# Substitutions in an antibody Fv against a cysteine methyltransferase

The target is a cysteine methyltransferase from Pseudomonadota.

Target sequence: MSAKSPEDRILAAIRAIPHGQVAGYGEVAHRAGLPGRARLAARILSQNDDPALPWHRVLRSDGRIAFPQGSKAFREQSQRLRAEGVKVENGRVKRPRKADDLDAALWGPGAR

Starting Fv, with heavy (HC) and light (LC) chains each numbered sequentially: VH: QVQLQESGPGLVKPSQTLSLTCSFSGFSLSDYGAAVGWIRQPSGKGLEWLAYIDWSDYKQYNPSLKSRLTISKDTSKNQVSLKITSVTAADTAVYFCARLVPALFAYWGQGTLVTVSS VL: DIQMTQSTSSLSASVGDRVTITCRASQRIDLLLAWYQQKPGKAVKLLIYYADRLASGVPSRFSGSGSGTDYTLTISSLQQEDFATYFCQQYLNDTYTFGQGTKLEIK

The predicted pose of the binder on its target:
Amino acid sequence: MSAKSPEDRILAAIRAIPHGQVAGYGEVAHRAGLPGRARLAARILSQNDDPALPWHRVLRSDGRIAFPQGSKAFREQSQRLRAEGVKVENGRVKRPRKADDLDAALWGPGAR
Amino acid sequence: QVQLQESGPGLVKPSQTLSLTCSFSGFSLSDYGAAVGWIRQPSGKGLEWLAYIDWSDYKQYNPSLKSRLTISKDTSKNQVSLKITSVTAADTAVYFCARLVPALFAYWGQGTLVTVSS
Amino acid sequence: DIQMTQSTSSLSASVGDRVTITCRASQRIDLLLAWYQQKPGKAVKLLIYYADRLASGVPSRFSGSGSGTDYTLTISSLQQEDFATYFCQQYLNDTYTFGQGTKLEIK
């Protein structure tokens, strides 16, 4: 009888982001059944020490890399994204319209 | 409303190339994150994922079949195609296409039977 | 490659029964597990994602559980329309592996 923690659900939502795709912190939280918990998703990601986690696929809601431009982390994230075919221009990933409509239909009412 | 429909040759002779088309509506492969995959099922057997292609033209193949598979898309026609080379009787199956959202096969076609027979 | 095993290929039950179907992964998949329902002549239907989250429109008698490598699908009170084949599927690391399926038949 173990309940899945918010951390476990957030990490699972991050691991489910496909190669060559990105998601905002709010999207991650929503997919994890924790709508409105973008700051929690960011905190959990910042505390992660699993080198296999695809943390580089997580961005701010406006598509910007959250690390300061010029930092080592910024360059690493940009490099990993570009290796997956993602276009990164001035620290931003431009996404086409309708980015989240179909995903929202799948998740149903928020989970507890 | 998302719908997908498979079409294929019905019958293919051994050693030939099997070509399949998935026609879909209710979404576009120009939509960010959109992806379509192929799954097959031999009669009375389980499901086997074959490949997917996404909006950015990224492609992933089942490693055990990769050398024989080619997936492609025509975004303007809302179509995805799969080719399987050098078919044998083991390739006889119902072939499904499905929309991924984002890593889940959320919407499936009805399937099309392909028989490999001499 | 992650292998998915449904050790039971066929299971007989009556309407009203509680039914449990199991699925085991060859390595940890950490909740990235889905369940699908297949009926002859119908499109395959997604039931469960993230191991225990119901997809939209799925009746509440369906539930999922498990973690790590061991997962289950439970139907709490079997209905006539639930006789079908059930597949588990992992979706870790941009790969997709299905179990062999469990056919649920009328006793």
């Amino acid at each position: 009888m173990s309940a899945k923690s918010p951390e476990d659900r957030i990490l699972a939502a991050i691991r489910a982001i496909p190669h060559g795709q990105v998601a905002g912190y709010g999207e991650v939280a929503h997919r994890a059944g924790l709508p409105g918990r973008a700051r929690l998703a960011a905190r959990i990601l910042s505390q992660n020490d699993d080198p296999a986690l695809p943390w580089h696929r997580v961005l701010r809601s406006d598509g910007r890399i959250a690390f300061p431009q010029g930092s080592k982390a910024f360059r690493e994230q940009s490099q990993r994204l570009r290796a997956e075919g993602v276009k990164v221009e001035n620290g931003r990933v431009k996404r086409p319209r309708k980015a989240d409509d179909l995903d929202a239909a799948l998740w149903g009412p928020g989970a507890r | 409303q998302v719908q997908l429909q498979e079409s294929g040759p019905g019958l293919v002779k051994p050693s030939q190339t099997l070509s399949l088309t998935c026609s879909f509506s209710g979404f576009s492969l120009s939509d960010y994150g959109a992806a379509v995959g192929w799954i097959r099922q031999p009669s009375g057997k389980g499901l086997e994922w074959l490949a997917y292609i996404d909006w950015s033209d990224y492609k992933q193949y089942n490693p055990s079949l990769k050398s024989r598979l080619t997936i492609s898309k025509d975004t303007s026609k809302n179509q995805v195609s799969l080719k399987i080379t050098s078919v044998t009787a083991a390739d006889t199956a119902v072939y499904f296409c499905a929309r991924l959202v984002p890593a889940l096969f959320a919407y499936w076609g009805q399937g099309t039977l392909v028989t490999v027979s001499s | 490659d992650i292998q998915m095993t449904q050790s039971t290929s066929s299971l007989s039950a009556s309407v009203g029964d509680r039914v449990t179907i199991t699925c085991r992964a060859s390595q940890r998949i950490d909740l990235l597990l889905a369940w699908y329902q297949q009926k002859p002549g119908k499109a395959v239907k997604l039931l469960i994602y993230y191991a225990d989250r119901l997809a939209s429109g799925v009746p509440s008698r369906f539930s999922g559980s498990g973690s790590g490598t061991d997962y289950t699908l439970t139907i709490s009170s079997l209905q006539q329309e639930d006789f079908a084949t059930y597949f588990c599927q992992q979706y870790l690391n941009d790969t997709y592996t299905f179990g062999q399926g469990t056919k649920l038949e009328i006793k």

All structures and effects on binding described here are computed, not measured.

## HC CDR3 and the surrounding loops

The first mutant is HC F27I + P102Y. HC Phe27 has no consistent contact with the target, while HC Pro102 rests on target Pro18 and Trp107. The predicted outcome for engagement of the target is essentially no change. HC Ile27 makes no lasting contact either. HC Tyr102 keeps both of proline's partners and hydrogen-bonds to target Arg31, and both chains gain contact with target Ala105. However, LC Tyr50 loses target Trp107, so gains and losses may cancel. The starting design remains the parent, the best design so far, on which the next mutant is built.

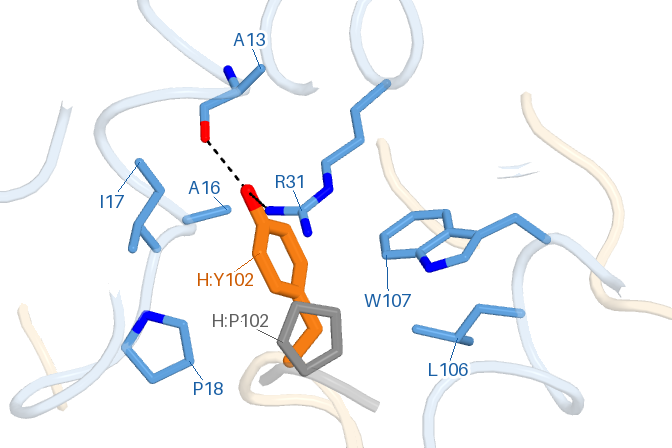
HC P102Y is shown near target Pro18, Arg31 and Trp107, with the old side chain gray, the new one orange and target residues blue. Here and below, any dashes link polar atoms that lie close in one sampled model; some don't hold up in repeat predictions, and the text doesn't count them.

LC Y50W enlarges a ring that lies against target Ala12, Ala13, Ala16 and Trp107. The substitution is worth a look, because it is predicted to impair binding severely. The mutant cannot be placed reliably on the target. Alanines let a partner come close to a helix backbone, so there may be no room for the larger indole.

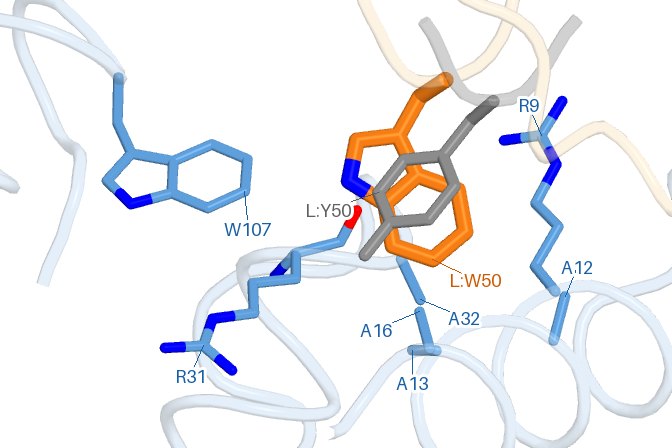
LC Y50W is shown with target Ala12, Ala13, Ala16 and Trp107.

HC V101Y replaces a valine nestled against Leu102, Asp103 and Leu106 of a target helix. Modelled in complex with the target, this mutant is seemingly a much weaker binder. Its binding geometry is uncertain, but a site that accepts a compact, branched side chain plausibly cannot hold a long ring with a polar tip.

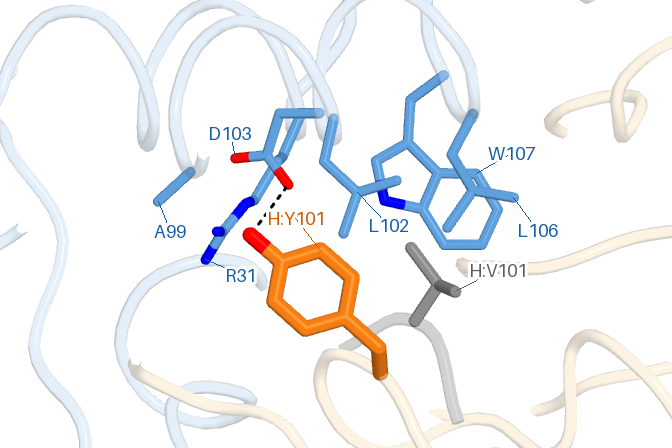
HC V101Y is shown with target Leu102, Asp103 and Leu106.

LC L32M alters a CDR1 leucine that touches target Ala12 and Arg15. With the parent as reference, predicted affinity decreases sharply. No dependable structure emerges to explain why. Both residues are hydrophobic, so leucine's branched shape and lower flexibility may be what matters.

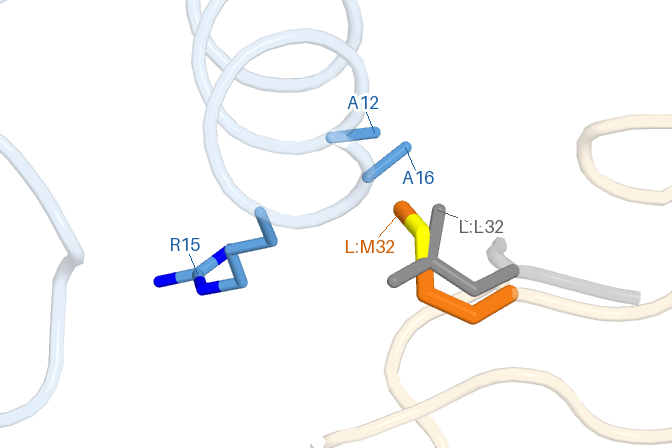
LC L32M is overlaid on the parent's pose beside target Ala12, Arg15 and Ala16.

HC Y32S + P102R changes CDR1 and CDR3 together. HC Tyr32 lies against target Gln21, Arg95 and Pro96 and hydrogen-bonds to the backbone of target Val22, while HC Pro102 meets target Pro18 and Trp107. Predicted binding moves steeply downward from the parent, and the new contacts cannot be assigned. Serine probably cannot reach tyrosine's partners, and arginine may be repelled by target Arg31, but neither substitution can be blamed alone.

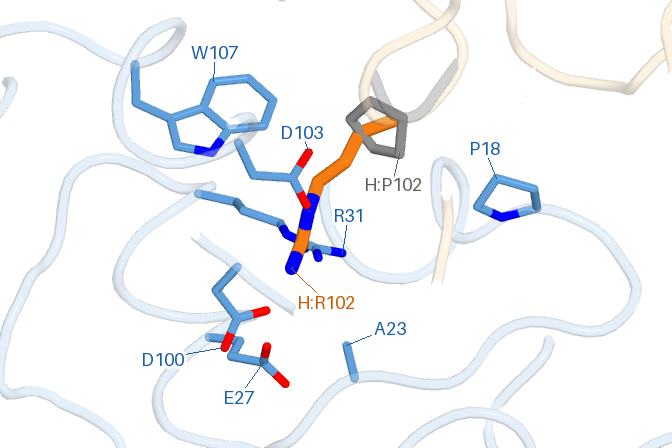
HC P102R is overlaid on the parent's pose near target Pro18, Glu27, Arg31 and Trp107.

## The polar residues of LC CDR2

LC S56M lengthens a serine that only grazes target Ala105 and Leu106. The bottom line is poorer predicted binding. The mutant has no well-defined placement, and serine's faint contacts do not explain the loss. A small polar residue may simply suit this edge of the interface.

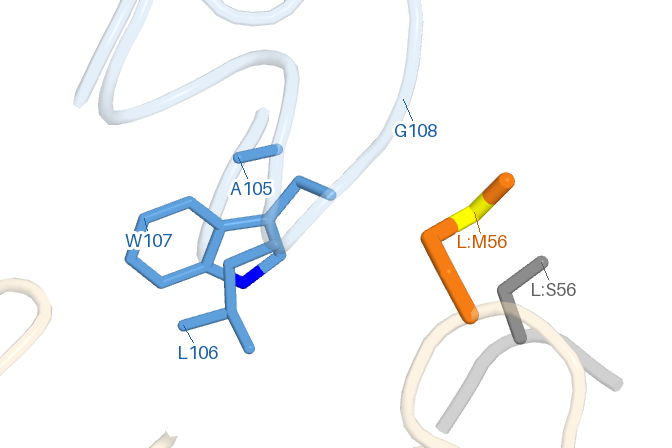
LC S56M is shown with target Ala105, Leu106, Trp107 and Gly108.

LC D52S replaces an aspartate that forms salt bridges with target Lys4 and Arg9. The computed outcome for engagement of the target is a large loss, with no trustworthy arrangement of the complex. Neutral serine cannot balance these positive charges, which may matter all the more because LC Arg53 also lies near target Arg9. The starting design is still the parent.

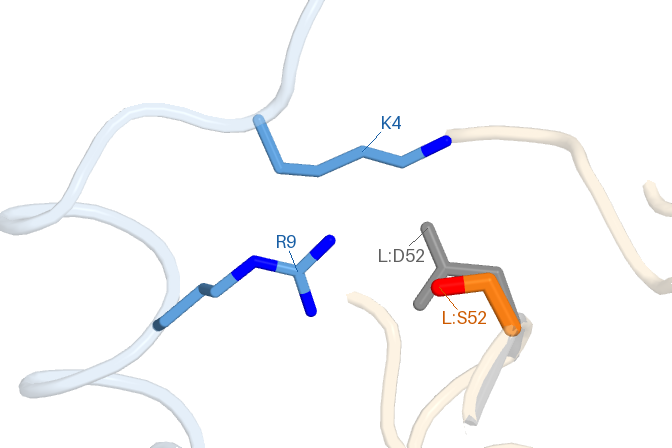
LC D52S is overlaid on the parent's pose beside target Lys4 and Arg9.

## HC CDR2 and LC CDR1

HC W55F trims an aromatic side chain that leans on target Pro96. This substitution deserves attention, because it improves predicted binding. HC Phe55 lies against target Gln21 instead, suggesting that the smaller ring settles more comfortably beside that loop. The mutant becomes the parent.

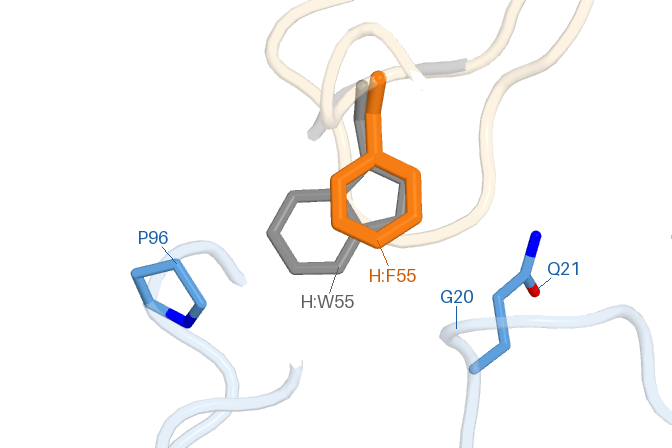
HC W55F is shown with target Gly20, Gln21 and Pro96.

HC F55W + LC L31G restores tryptophan where phenylalanine meets target Gln21, and removes a leucine side chain touching target Lys4, Asp8 and Ala12. In the modelled complex, this mutant appears to be a far weaker binder, and its contacts are unresolved. The reversal presumably surrenders the previous gain. The size of the drop suggests that glycine adds a cost, through lost packing or a looser loop.

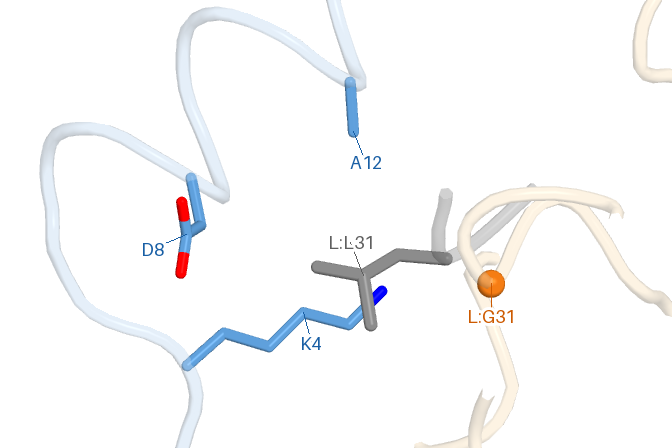
LC L31G is shown with target Lys4, Asp8 and Ala12.

HC S56K puts a long, charged side chain where serine has no regular target partner. Relative to the parent, predicted affinity is maintained. HC Lys56 hydrogen-bonds to the backbone of target Gly85, but this may barely repay the cost of ordering and desolvating a lysine. The substitution is not kept.

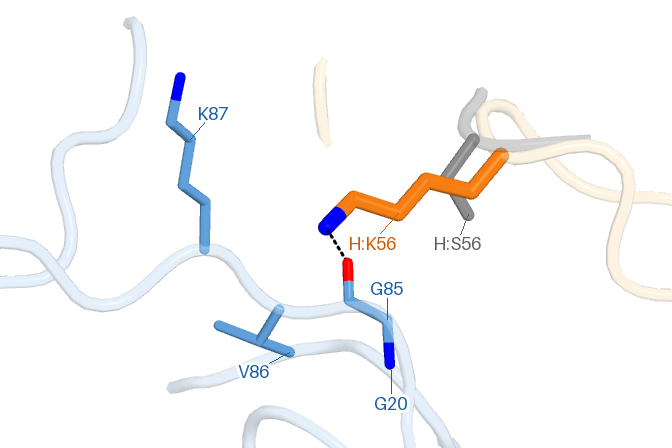
HC S56K is shown with target Gly20, Gly85, Val86 and Lys87.

## The LC framework and the loops facing the target helices

LC Y49R replaces a framework tyrosine that sits against target Leu106 and Trp107. Modelled binding moves upward from the parent. LC Arg49 still touches target Trp107 and forms a salt bridge with target Asp103. LC Leu46 and LC Ala55 also reach that tryptophan as HC Pro102 leaves it, and LC Ser56 gains a backbone hydrogen bond to target Leu106. Arginine probably suits this helix by offering both a packing surface and a complementary charge. This mutant is the new parent.

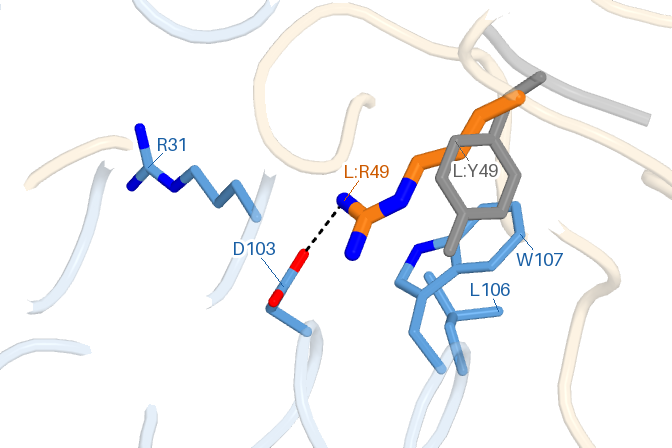
LC Y49R is shown with target Arg31, Asp103, Leu106 and Trp107.

HC A103N + LC D30Y changes residues with marginal contacts: HC Ala103 brushes target Ala16 and Pro18, and LC Asp30 skims target Ala12. The net result is improved predicted binding. HC Asn103 packs against target Ala16 and hydrogen-bonds to its backbone, while LC Tyr30 lies along target Arg15. LC Leu31 and LC Gly66 also regain contact with target Lys4. Either substitution could help by closing a gap, and both are carried forward.

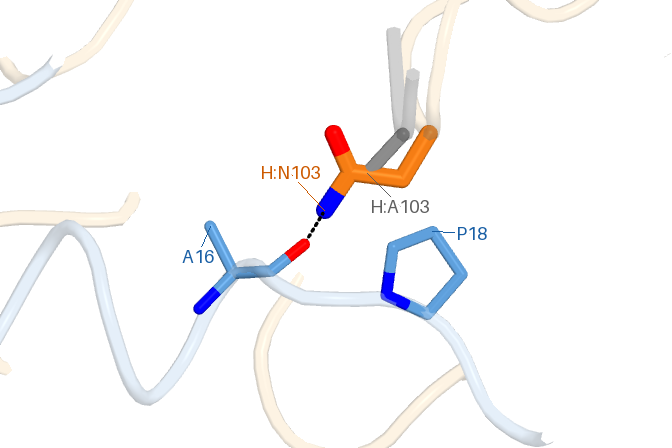
HC A103N is shown with target Ala16 and Pro18.

HC P102L replaces a proline that now touches only target Pro18. The expected outcome for engagement of the target is an improvement. HC Leu102 spans target Pro18 and Arg31. HC Asn103 and LC Asp94 also close in on that proline and LC Tyr50 recovers target Trp107, although some packing by HC Val101, LC Leu31 and LC Leu46 is lost. A medium-sized aliphatic residue may fit better here than tyrosine or arginine, though those were tested only alongside other substitutions. The mutant becomes the parent.

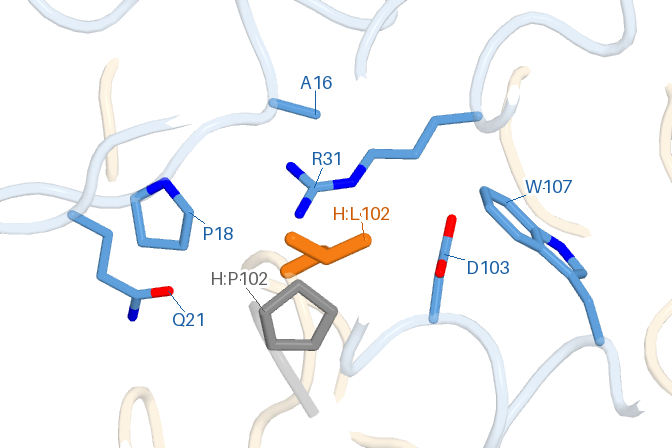
HC P102L is shown with target Pro18, Arg31 and Trp107.

LC Y50M exchanges the ring on target Ala12, Ala13, Ala16 and Trp107 for a flexible chain. It merits a look, because predicted binding hardly moves. LC Met50 retains only target Ala12 and Ala13. Elsewhere, packing is gained on target Ala12, Leu102 and Leu106, while LC Leu31 and LC Gly66 release target Lys4. Taken with LC Y50W, this suggests that avoiding excess bulk matters more here than keeping a ring. The parent is retained.

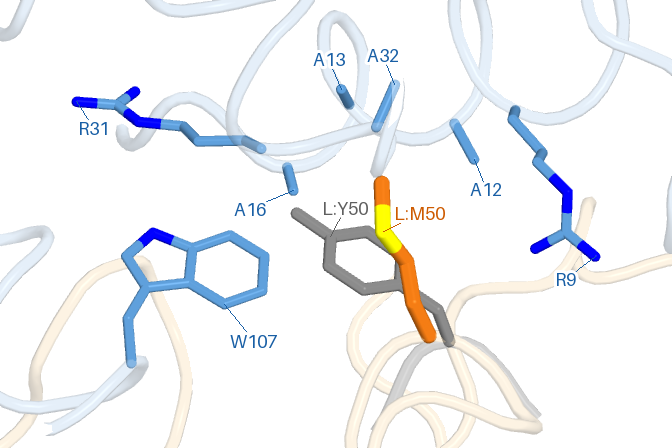
LC Y50M is shown with target Ala12, Ala13, Ala16 and Trp107.

LC Y30E puts an acid in place of the tyrosine on target Arg15. Against the parent, computed affinity is about the same. LC Glu30 also packs against that arginine, with no salt bridge evident, and LC Tyr50 loses target Trp107. A ring therefore seems unnecessary at LC position 30. The earlier paired gain may reflect HC Asn103, the longer reach that tyrosine and glutamate share, or both. The parent keeps its tyrosine.

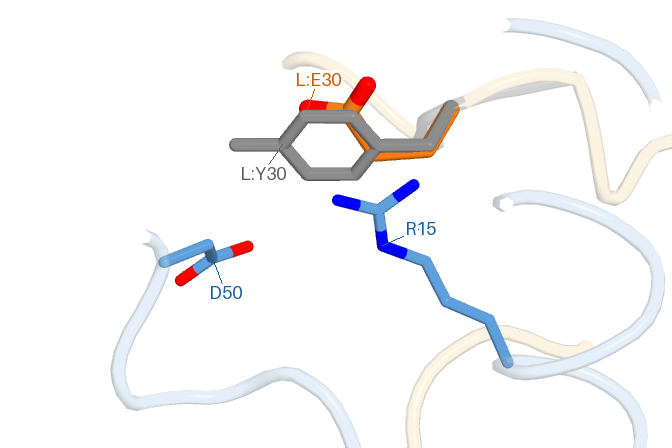
LC Y30E is shown with target Arg15 and Asp50.

## The interface as a whole

The best design carries HC W55F + P102L + A103N and LC D30Y + Y49R. Its interface is modelled with confidence, and it is predicted to bind far better than the starting Fv.

Final sequence: VH: QVQLQESGPGLVKPSQTLSLTCSFSGFSLSDYGAAVGWIRQPSGKGLEWLAYIDFSDYKQYNPSLKSRLTISKDTSKNQVSLKITSVTAADTAVYFCARLVLNLFAYWGQGTLVTVSS VL: DIQMTQSTSSLSASVGDRVTITCRASQRIYLLLAWYQQKPGKAVKLLIRYADRLASGVPSRFSGSGSGTDYTLTISSLQQEDFATYFCQQYLNDTYTFGQGTKLEIK

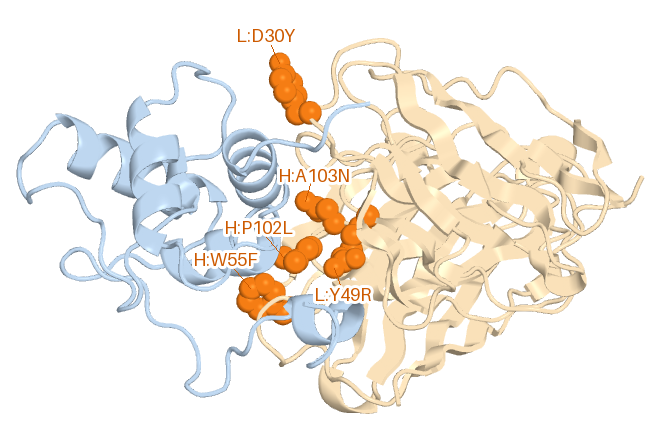
The final complex is shown with the target pale blue, the binder pale orange and the side chains that differ from the start as orange spheres.

The predictions favor closely sized side chains against the target helices. LC Leu31 and LC Leu32 cover the target surface from Lys4 to Ala16, helped by tyrosine or methionine at LC position 50, while compact HC Val101 meets target Leu102 and Leu106. An acid is favored at LC position 52, facing target Lys4 and Arg9. Arginine is preferred to tyrosine at LC position 49, although in the final complex it packs against target Leu106 and Trp107 without its earlier salt bridge.

Around the target loop from Pro18 to Val22, the favored combination is aromatic HC Tyr32 and HC Phe55, aliphatic HC Leu102, and HC Asn103, whose amide reaches the nearby backbone of target Ala16. HC Tyr58 and LC Asp94 also touch this loop, and the latter forms a salt bridge with target Arg57, but neither is tested by substitution.

The predictions argue against extra bulk at HC position 101 or LC position 50, methionine at LC positions 32 or 56, and removing the charge of LC Asp52. Shortening HC Tyr32 or LC Leu31 also looks risky, although that evidence comes from paired substitutions. An added peripheral hydrogen bond, such as that of HC Lys56, is not by itself expected to strengthen binding.